Client: What part of the target does the binder cover?

Consultant: One side of a helix and a neighbouring strand, where hydrophobic side chains mix with charged ones and backbone groups lie exposed. The target is an Lrp/AsnC family transcriptional regulator from a Candidatus Bathyarchaeota archaeon. All structures and binding changes here are computed, not measured in a lab.

Client: The target sequence is: MALLKAYLLIVCEVGSERDIEEEIRKVENVTNVDVVYGEYDIIVTVEVNDIKQLDSVVTQIRRIKGVLRTMTLLCD

The starting nanobody is: QVQLVESGGGLVQAGGSLTLSCVASGRYFSYMSMGWFRQAPGKEREFVAAISASGSTTNYADSVKGRFTISRDDAKNTVYLQMNSLKPEETAVYYCAADFGGLVGTSEEFVDYWGQGTQVTVSS

Co-folded model of the target and the binder:
């Protein structure tokens, strides 16, 4: 069972949402990906055991071509 | 949730020193990479310095390297920016920044939380 749960809110280049969704699903410790309407384009659920794993997931997602902005919300 | 409160700003003469502090609320400080950005009048907000969640990695803008030092005290939920040899062009509002899980880099687009800012004025 994961010790940390986070949501990443992602803004991406117009038209790239499904390609970016596909790439995000390949990242270890990503447990859900939703393409959404609104100010953000994608919501990612991340479940990890420590901050180092969280850093790894966030870094990998930020490197995906077309990811323009991210915001991490750590669950209490 | 997470609130960042800066302090320590003020008026200082060129060549002087100033220490900024940023206190983070809650129990999540040890998970956060912390940093400082600044915005001079009429300019875009720019990166100044960052420190990783563990404290083992620091990064500085070239313009401040050697004069500014970022540090953290996890027992006090506080990040510090020691600013030495200040120059008039460093007059700006200084913002504390926090990022969960990633090192605060040079891009404000990846910052998760911002403080309200503290004014630093360096007189010639």
């Amino acid at each position: 069972m994961a010790l940390l749960k986070a949501y990443l809110l992602i803004v991406c280049e117009v038209g790239s949402e499904r390609d970016i969704e596909e790439e995000i699903r390949k990242v270890e410790n990503v447990t859900n990906v939703d393409v959404v309407y609104g100010e953000y384009d994608i919501i990612v659920t991340v479940e990890v055991n420590d901050i180092k794993q969280l850093d790894s997931v966030v870094t990998q997602i930020r490197r995906i071509k077309g990811v323009l902005r991210t915001m991490t919300l750590l669950c209490d | 949730q997470v609130q960042l409160v800066e302090s320590g700003g003020g008026l200082v003469q060129a060549g002087g020193s100033l220490t900024l502090s940023c206190v983070a609320s809650g129990r999540y400080f040890s998970y956060m990479s912390m940093g400082w950005f600044r915005q001079a009048p009429g300019k875009e907000r720019e990166f100044v310095a960052a420190i990783s969640a563990s404290g083992s990695t620091t990064n500085y803008a070239d313009s401040v390297k050697g004069r500014f030092t970022i540090s953290r005290d996890d027992a006090k939920n506080t990040v510090y920016l020691q600013m030495n040899s200040l120059k008039p062009e460093e007059t700006a509002v200084y913002y504390c920044a926090a990022d969960f899980g990633g090192l605060v880099g040079t891009s404000e687009e990846f910052v998760d939380y911002w403080g309200q800012g503290t004014q630093v004025t360096v007189s010639s």

Consultant: Numbering runs sequentially along each chain, with no antibody scheme. The target's helical stretch includes Ile51 to Arg63, and its strand Leu68 to Leu74.

Client: The first mutant pairs F110S with Y113W in CDR3. Phe110 lies against the target's Arg62, Arg69 and Thr70, while Tyr113 grazes Thr72 and Leu73. What happens?

Consultant: The pair is predicted to weaken binding. No reliable pose emerges. Losing the phenyl ring is a plausible cause, but the swaps can't be separated.

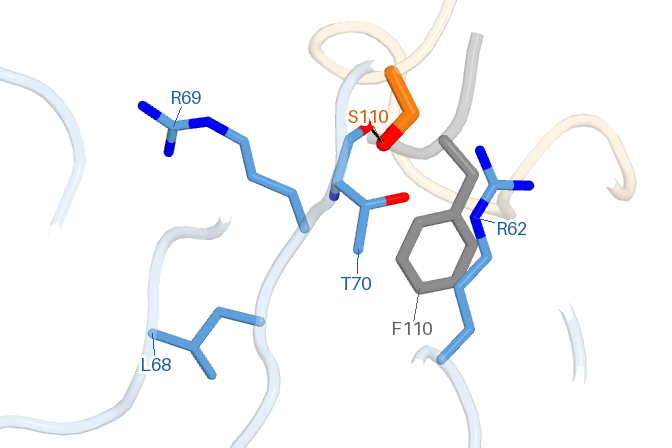
F110S beside the target's Arg62, Arg69 and Thr70, with the old side chain gray, the new one orange and target residues blue. Each close-up shows one of several predicted models, with close polar atoms joined by dashes; a bond that most other predictions lack is treated as absent in the text.

Client: What about G101W with E109Q, also in CDR3? Gly101 makes a backbone hydrogen bond with the target's Asp55, and Glu109 brushes the strand.

Consultant: The predicted effect is negative, again without a dependable pose. Tryptophan may not fit where glycine approaches the helix so closely.

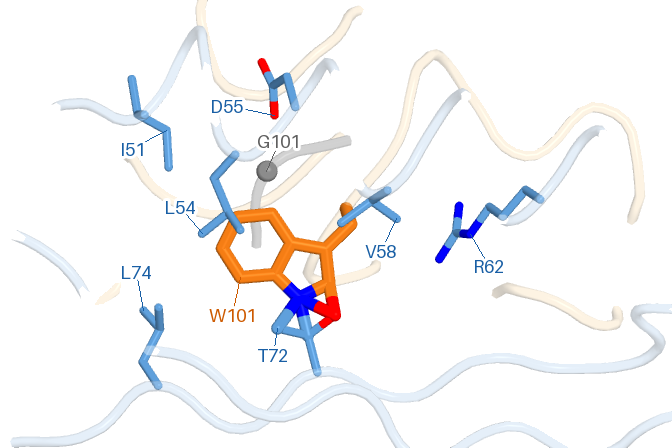
G101W near the target's Leu54, Asp55, Val58 and Arg62.

Client: And E109F with D112Y? Glu109 has only that light contact, while CDR3's Asp112 rests on the target's Met71 and Thr72 and hydrogen-bonds to the Thr72 backbone.

Consultant: This is predicted to be harmless but no improvement, so the starting design stays. Phe109 meets the target's Arg69, and Tyr112 keeps only Met71. The binder's Phe100 gains a backbone hydrogen bond to Thr72, perhaps offsetting the lost one.

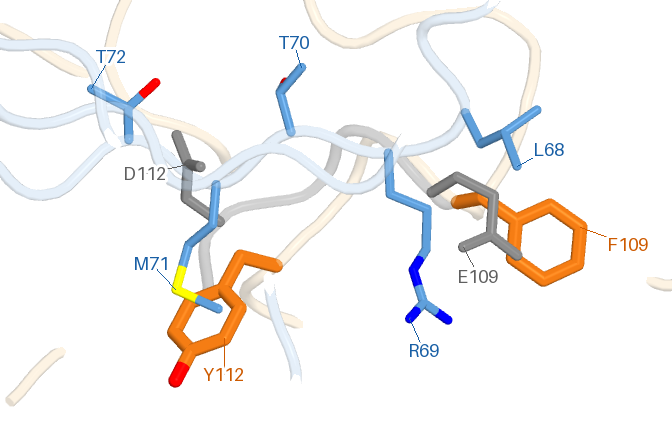
E109F and D112Y along the target's Leu68 to Thr72.

Client: Suppose A53R goes with E109G. Ala53, in CDR2, has no lasting contact, and Glu109 skims the target's Leu68 to Thr70.

Consultant: That mutant is expected to be a stronger binder and becomes the running best. Arg53 lies against the target's Ile51 and forms a salt bridge with Asp55, while Gly109 bonds backbone to backbone with Thr70. The binder's Tyr31 loses the target's Leu4. New anchors on both helix and strand probably outweigh that, though either swap could dominate.

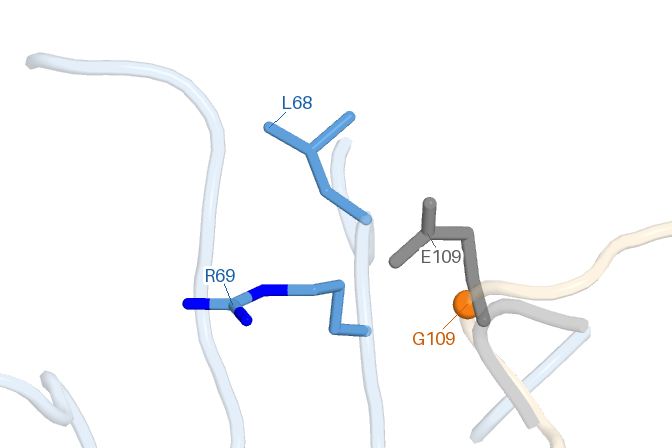
E109G beside the target's Leu68 and Arg69.

Client: How does Y28T fare on top of that? Tyr28, in CDR1, leans on the target's Leu74 and hydrogen-bonds to Asp76.

Consultant: It is predicted to be helpful and is carried forward. Thr28 hardly reaches Leu74, but the binder's Phe100 gains contact with the target's Leu54, and Asp112 adds a hydrogen bond to Thr72. A smaller residue at this edge may let CDR3 settle better.

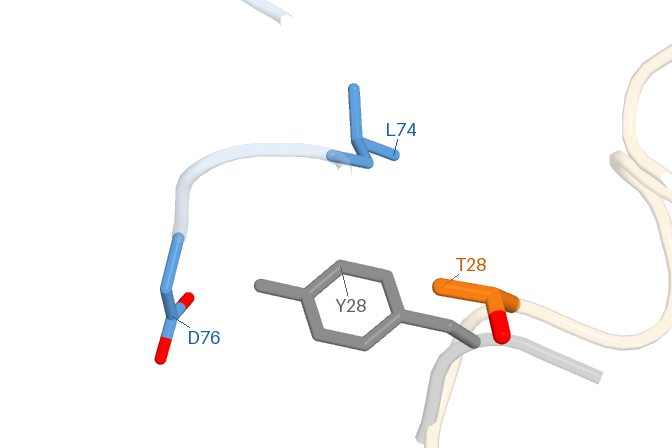
Y28T near the target's Leu74 and Asp76.

Client: What of Y113K? Tyr113 only grazes the target's Thr72.

Consultant: It gives a poorer predicted binder. Lys113 finds no steady partner. Although the binder's Asp112 picks up Met71, it loses a bond to Thr72, Phe100 leaves Leu54, and Gly102 loses a backbone bond to Asp55. Tyrosine may support the loop's shape.

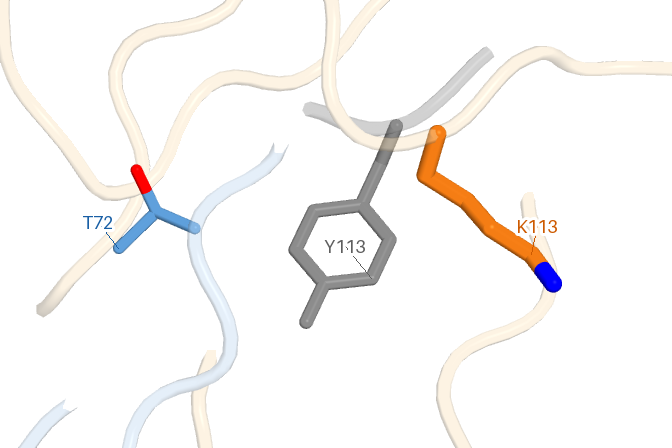
Y113K near the target's Thr72.

Client: And D112N? Asp112 sits against the target's Thr72 and makes two hydrogen bonds to it.

Consultant: The swap is predicted to be harmful. Asn112 keeps the bond to the Thr72 backbone and touches Met71, but the other bond goes, and the binder's Phe100 loses Leu54 and Leu74. The double grip may help seat CDR3 in this design, although the earlier mutant with Tyr112 managed without aspartate.

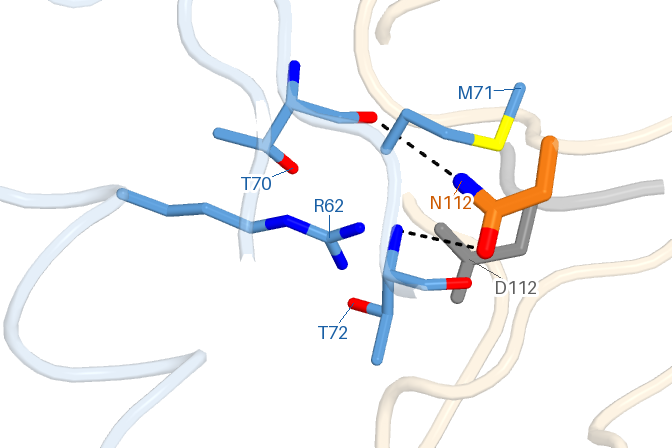
D112N among the target's Arg62, Thr70, Met71 and Thr72.

Client: Consider G101F with F110L. Gly101 now lightly touches the target's Asp55, Val58 and Arg62. Phe110 covers Arg62 and Val67 to Thr70, with a backbone bond to Arg62.

Consultant: Together they are predicted to weaken binding greatly. The complex has no trustworthy pose. Crowding at 101, loss of the flat ring at 110, or both could be responsible.

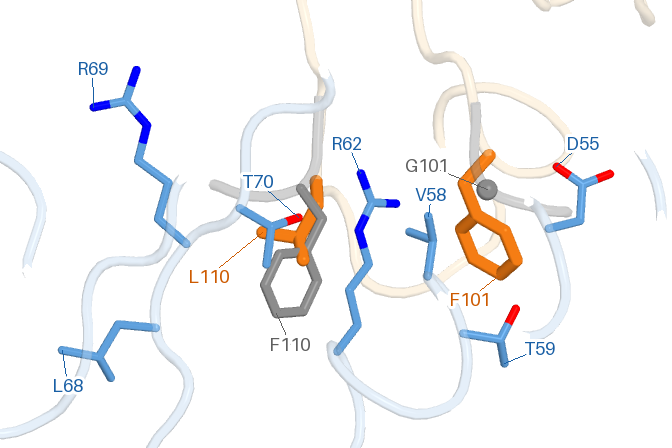
G101F and F110L by the target's Asp55, Val58, Arg62 and Thr70.

Client: What about G101M with F110E, replacing the same glycine by the helix and the same ring by Arg62?

Consultant: The predicted effect is strongly negative, and the pose is again uncertain. Neither flexible methionine nor an acid that could pair with arginine appears to substitute. Still, neither position is changed alone, so the blame remains shared.

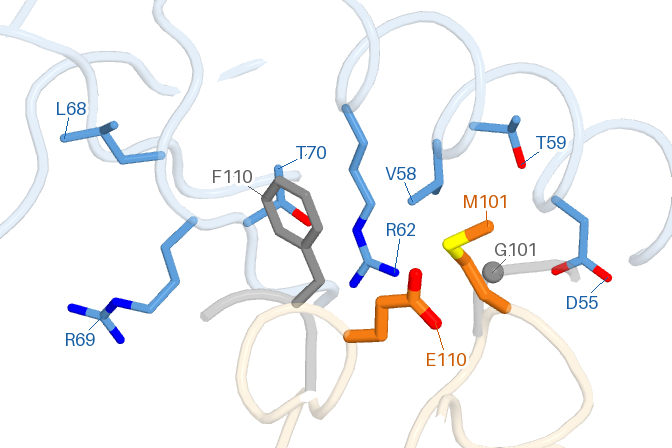
G101M and F110E by the target's Asp55, Val58, Arg62 and Thr70.

Client: And reverting with R53A? Arg53 holds the target's Ile51 and Asp55.

Consultant: Expect a weaker binder, according to the prediction. Ala53 reaches neither. The binder's Asp112 gains Met71 but loses a Thr72 bond, and Phe100 loses Leu54. This isolates a predicted contribution from the arginine.

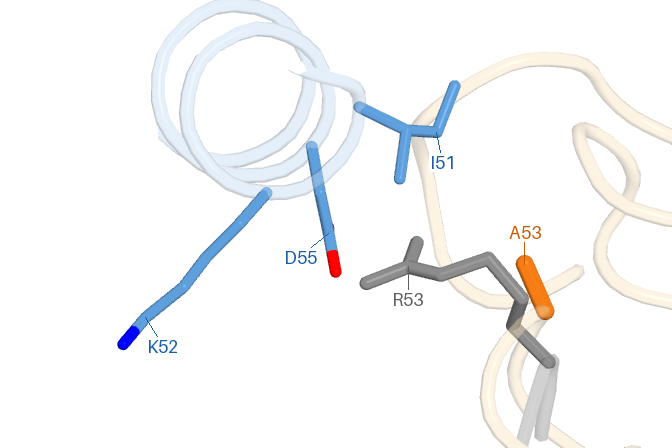
R53A beside the target's Ile51, Lys52 and Asp55.

Client: How about R53L, replacing that same Ile51 contact and Asp55 salt bridge?

Consultant: This too is a poorer predicted binder than the running best. Leu53 still touches Ile51 but cannot pair with Asp55, and CDR3 loses links to Leu54, Asp55 and Thr72. Hydrophobic contact alone seems insufficient, which points to arginine's charge and reach.

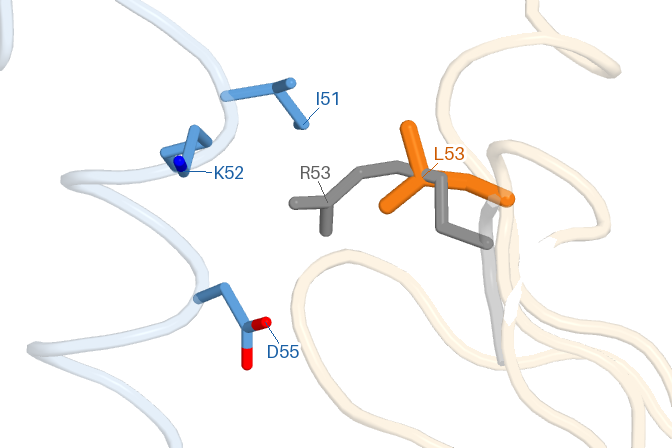
R53L beside the target's Ile51, Lys52 and Asp55.

Client: Take D99F with F100Y in CDR3. Asp99 forms a salt bridge with the target's Arg62, and Phe100 nestles against Ile51, Leu54, Thr72 and Leu74.

Consultant: They are predicted to strengthen binding and join the running best. Phe99 only brushes Arg62. Tyr100 keeps Leu54, Thr72 and Leu74 and adds a backbone hydrogen bond with Arg62. The binder's Gly101 takes over the Asp55 bond from Gly102, which now bonds to Thr59, while Asp112 loses one Thr72 bond. A closer backbone fit along the helix may repay the lost salt bridge, but neither swap earns the credit alone.

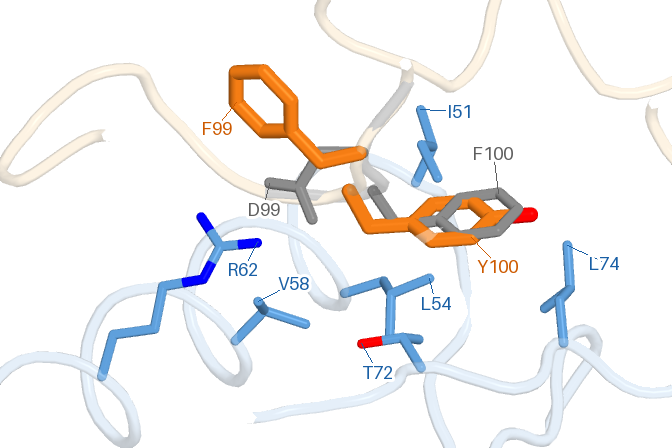
D99F and F100Y near the target's Ile51, Leu54, Arg62, Thr72 and Leu74.

Client: What does T106G do? Thr106, in CDR3, has no steady contact with the target.

Consultant: Its predicted effect is positive, so it is kept. Gly106 makes no lasting contact either, but the binder's Val104 now rests on the target's Arg62 and Arg63, and Phe110 on Val67. Glycine probably permits a turn that brings its neighbours closer.

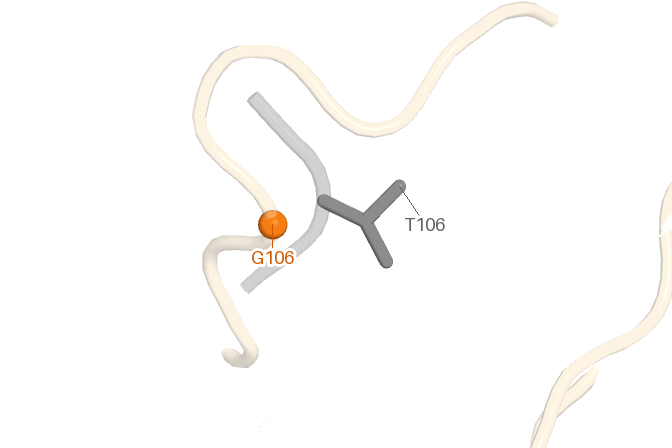
T106G, with no target residue close enough to show.

Client: And T57S in CDR2 with G105D in CDR3? Neither original residue holds the target.

Consultant: Predicted binding is essentially unchanged, and the running best stands. Both new residues stay clear of the target, which likely explains the tolerance.

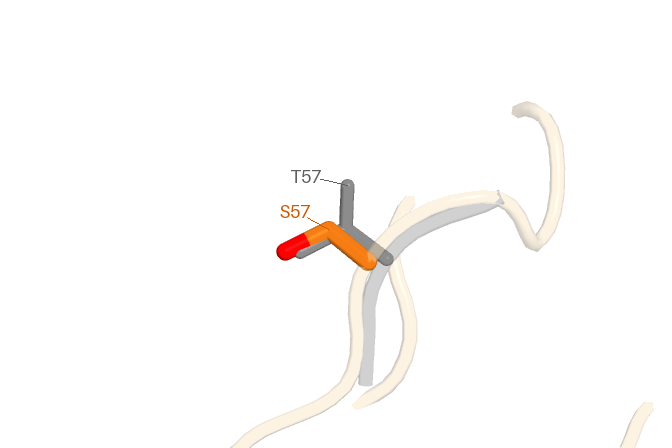
T57S, with no target residue close enough to show.

Client: What about R53L with D112E? Arg53 holds the target's Ile51 and Asp55. Asp112 again has both Thr72 bonds, and now a salt bridge with Arg62.

Consultant: This mutant is expected to be a much weaker binder. Leu53 touches Asp55 without a salt bridge, and the binder's Gly101 loses its bond there. Glu112 keeps aspartate's contacts and adds Met71, and Phe110 gains Leu68. R53L is already unfavorable alone, so loosening at Asp55 probably contributes, but the contacts don't explain the size of the drop.

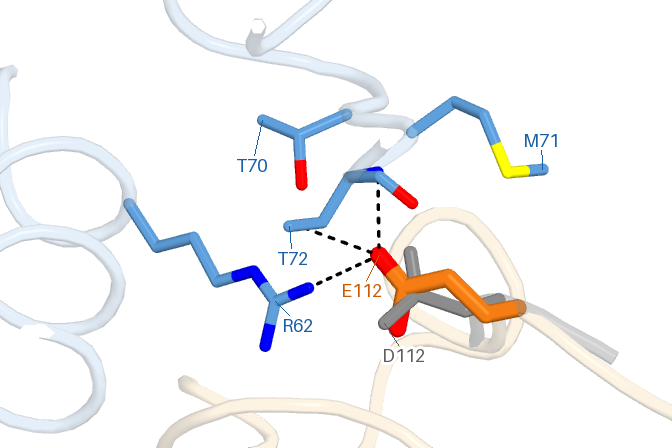
D112E among the target's Arg62, Thr70, Met71 and Thr72.

Client: How do L103D and S107D fare in CDR3? Leu103 has no steady partner, and Ser107 skims the target's Leu68.

Consultant: They are predicted to be harmful. Asp103 grazes the target's Thr59, and Asp107 holds nothing. The binder's Gly102 loses backbone bonds to Thr59 and Arg62, and Val104 leaves Arg62, suggesting a reshaped loop.

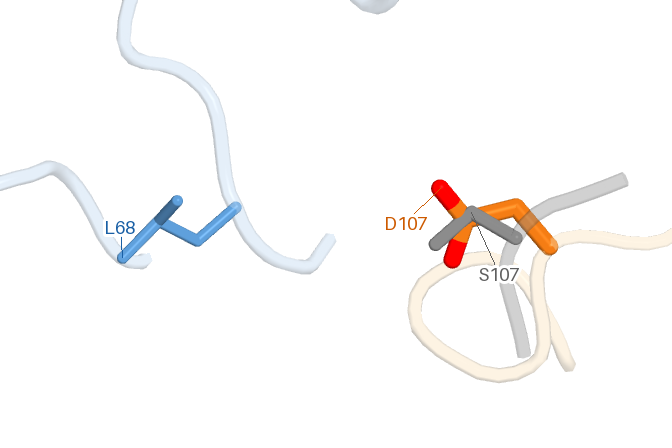
S107D near the target's Leu68.

Client: And L103D with G105D, where neither old residue has a lasting contact?

Consultant: That pair is predicted to weaken binding. Asp103 forms a salt bridge with the target's Arg63 and Asp105 stays free, yet the same Gly102 and Val104 contacts vanish. Since G105D is tolerated alongside T57S, L103D is the likelier cause. The new salt bridge apparently cannot repay the disturbed fit.

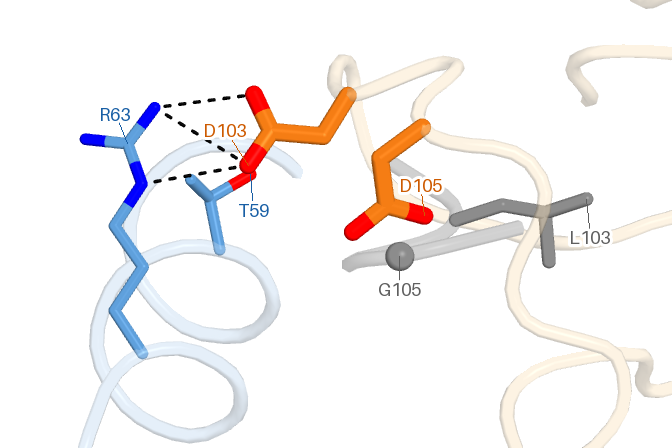
L103D and G105D near the target's Thr59 and Arg63, with the old binder laid onto the new pose.

Client: Which design is best overall?

Consultant: The one carrying Y28T, A53R, D99F, F100Y, T106G and E109G. It is a far better predicted binder than the starting design, with a confidently modelled interface.

Its sequence is: QVQLVESGGGLVQAGGSLTLSCVASGRTFSYMSMGWFRQAPGKEREFVAAISRSGSTTNYADSVKGRFTISRDDAKNTVYLQMNSLKPEETAVYYCAAFYGGLVGGSEGFVDYWGQGTQVTVSS

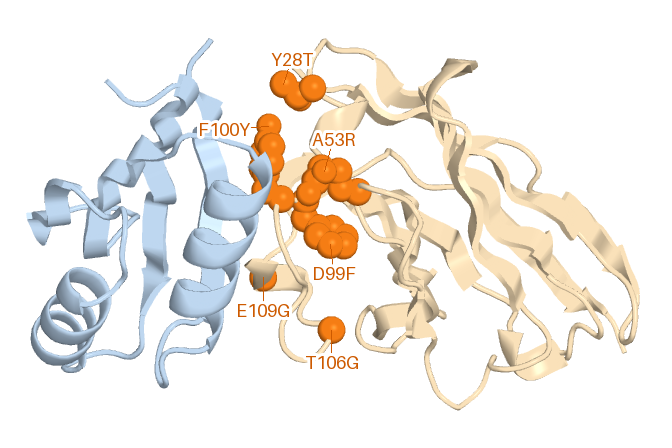
The final complex, with the target pale blue, the binder pale orange and the side chains that differ from the start as orange spheres.

Client: So what does this target want from a binder?

Consultant: The predictions favor a CDR3 that spans helix and strand. They retain an aromatic ring at binder position 100 against the target's Ile51, Thr72 and Leu74, and Phe110 over Arg62, Val67, Arg69 and Thr70. Glycines at 101, 102 and 109 supply backbone bonds, and Gly106 seems to help Val104 reach the helix.

The favored charges are the binder's Arg53 against Asp55 and Asp112 against Arg62 and Thr72. In CDR1, Arg27 pairs with the target's Asp76, Tyr31 covers Ile51 and Leu74, and threonine is preferred to tyrosine at 28.

The predictions argue against alanine or leucine at 53, asparagine at 112 and lysine at 113. On evidence from paired swaps only, they also disfavor bulk at 101, losing the ring at 110, and aspartate at 103, even when it gains a salt bridge.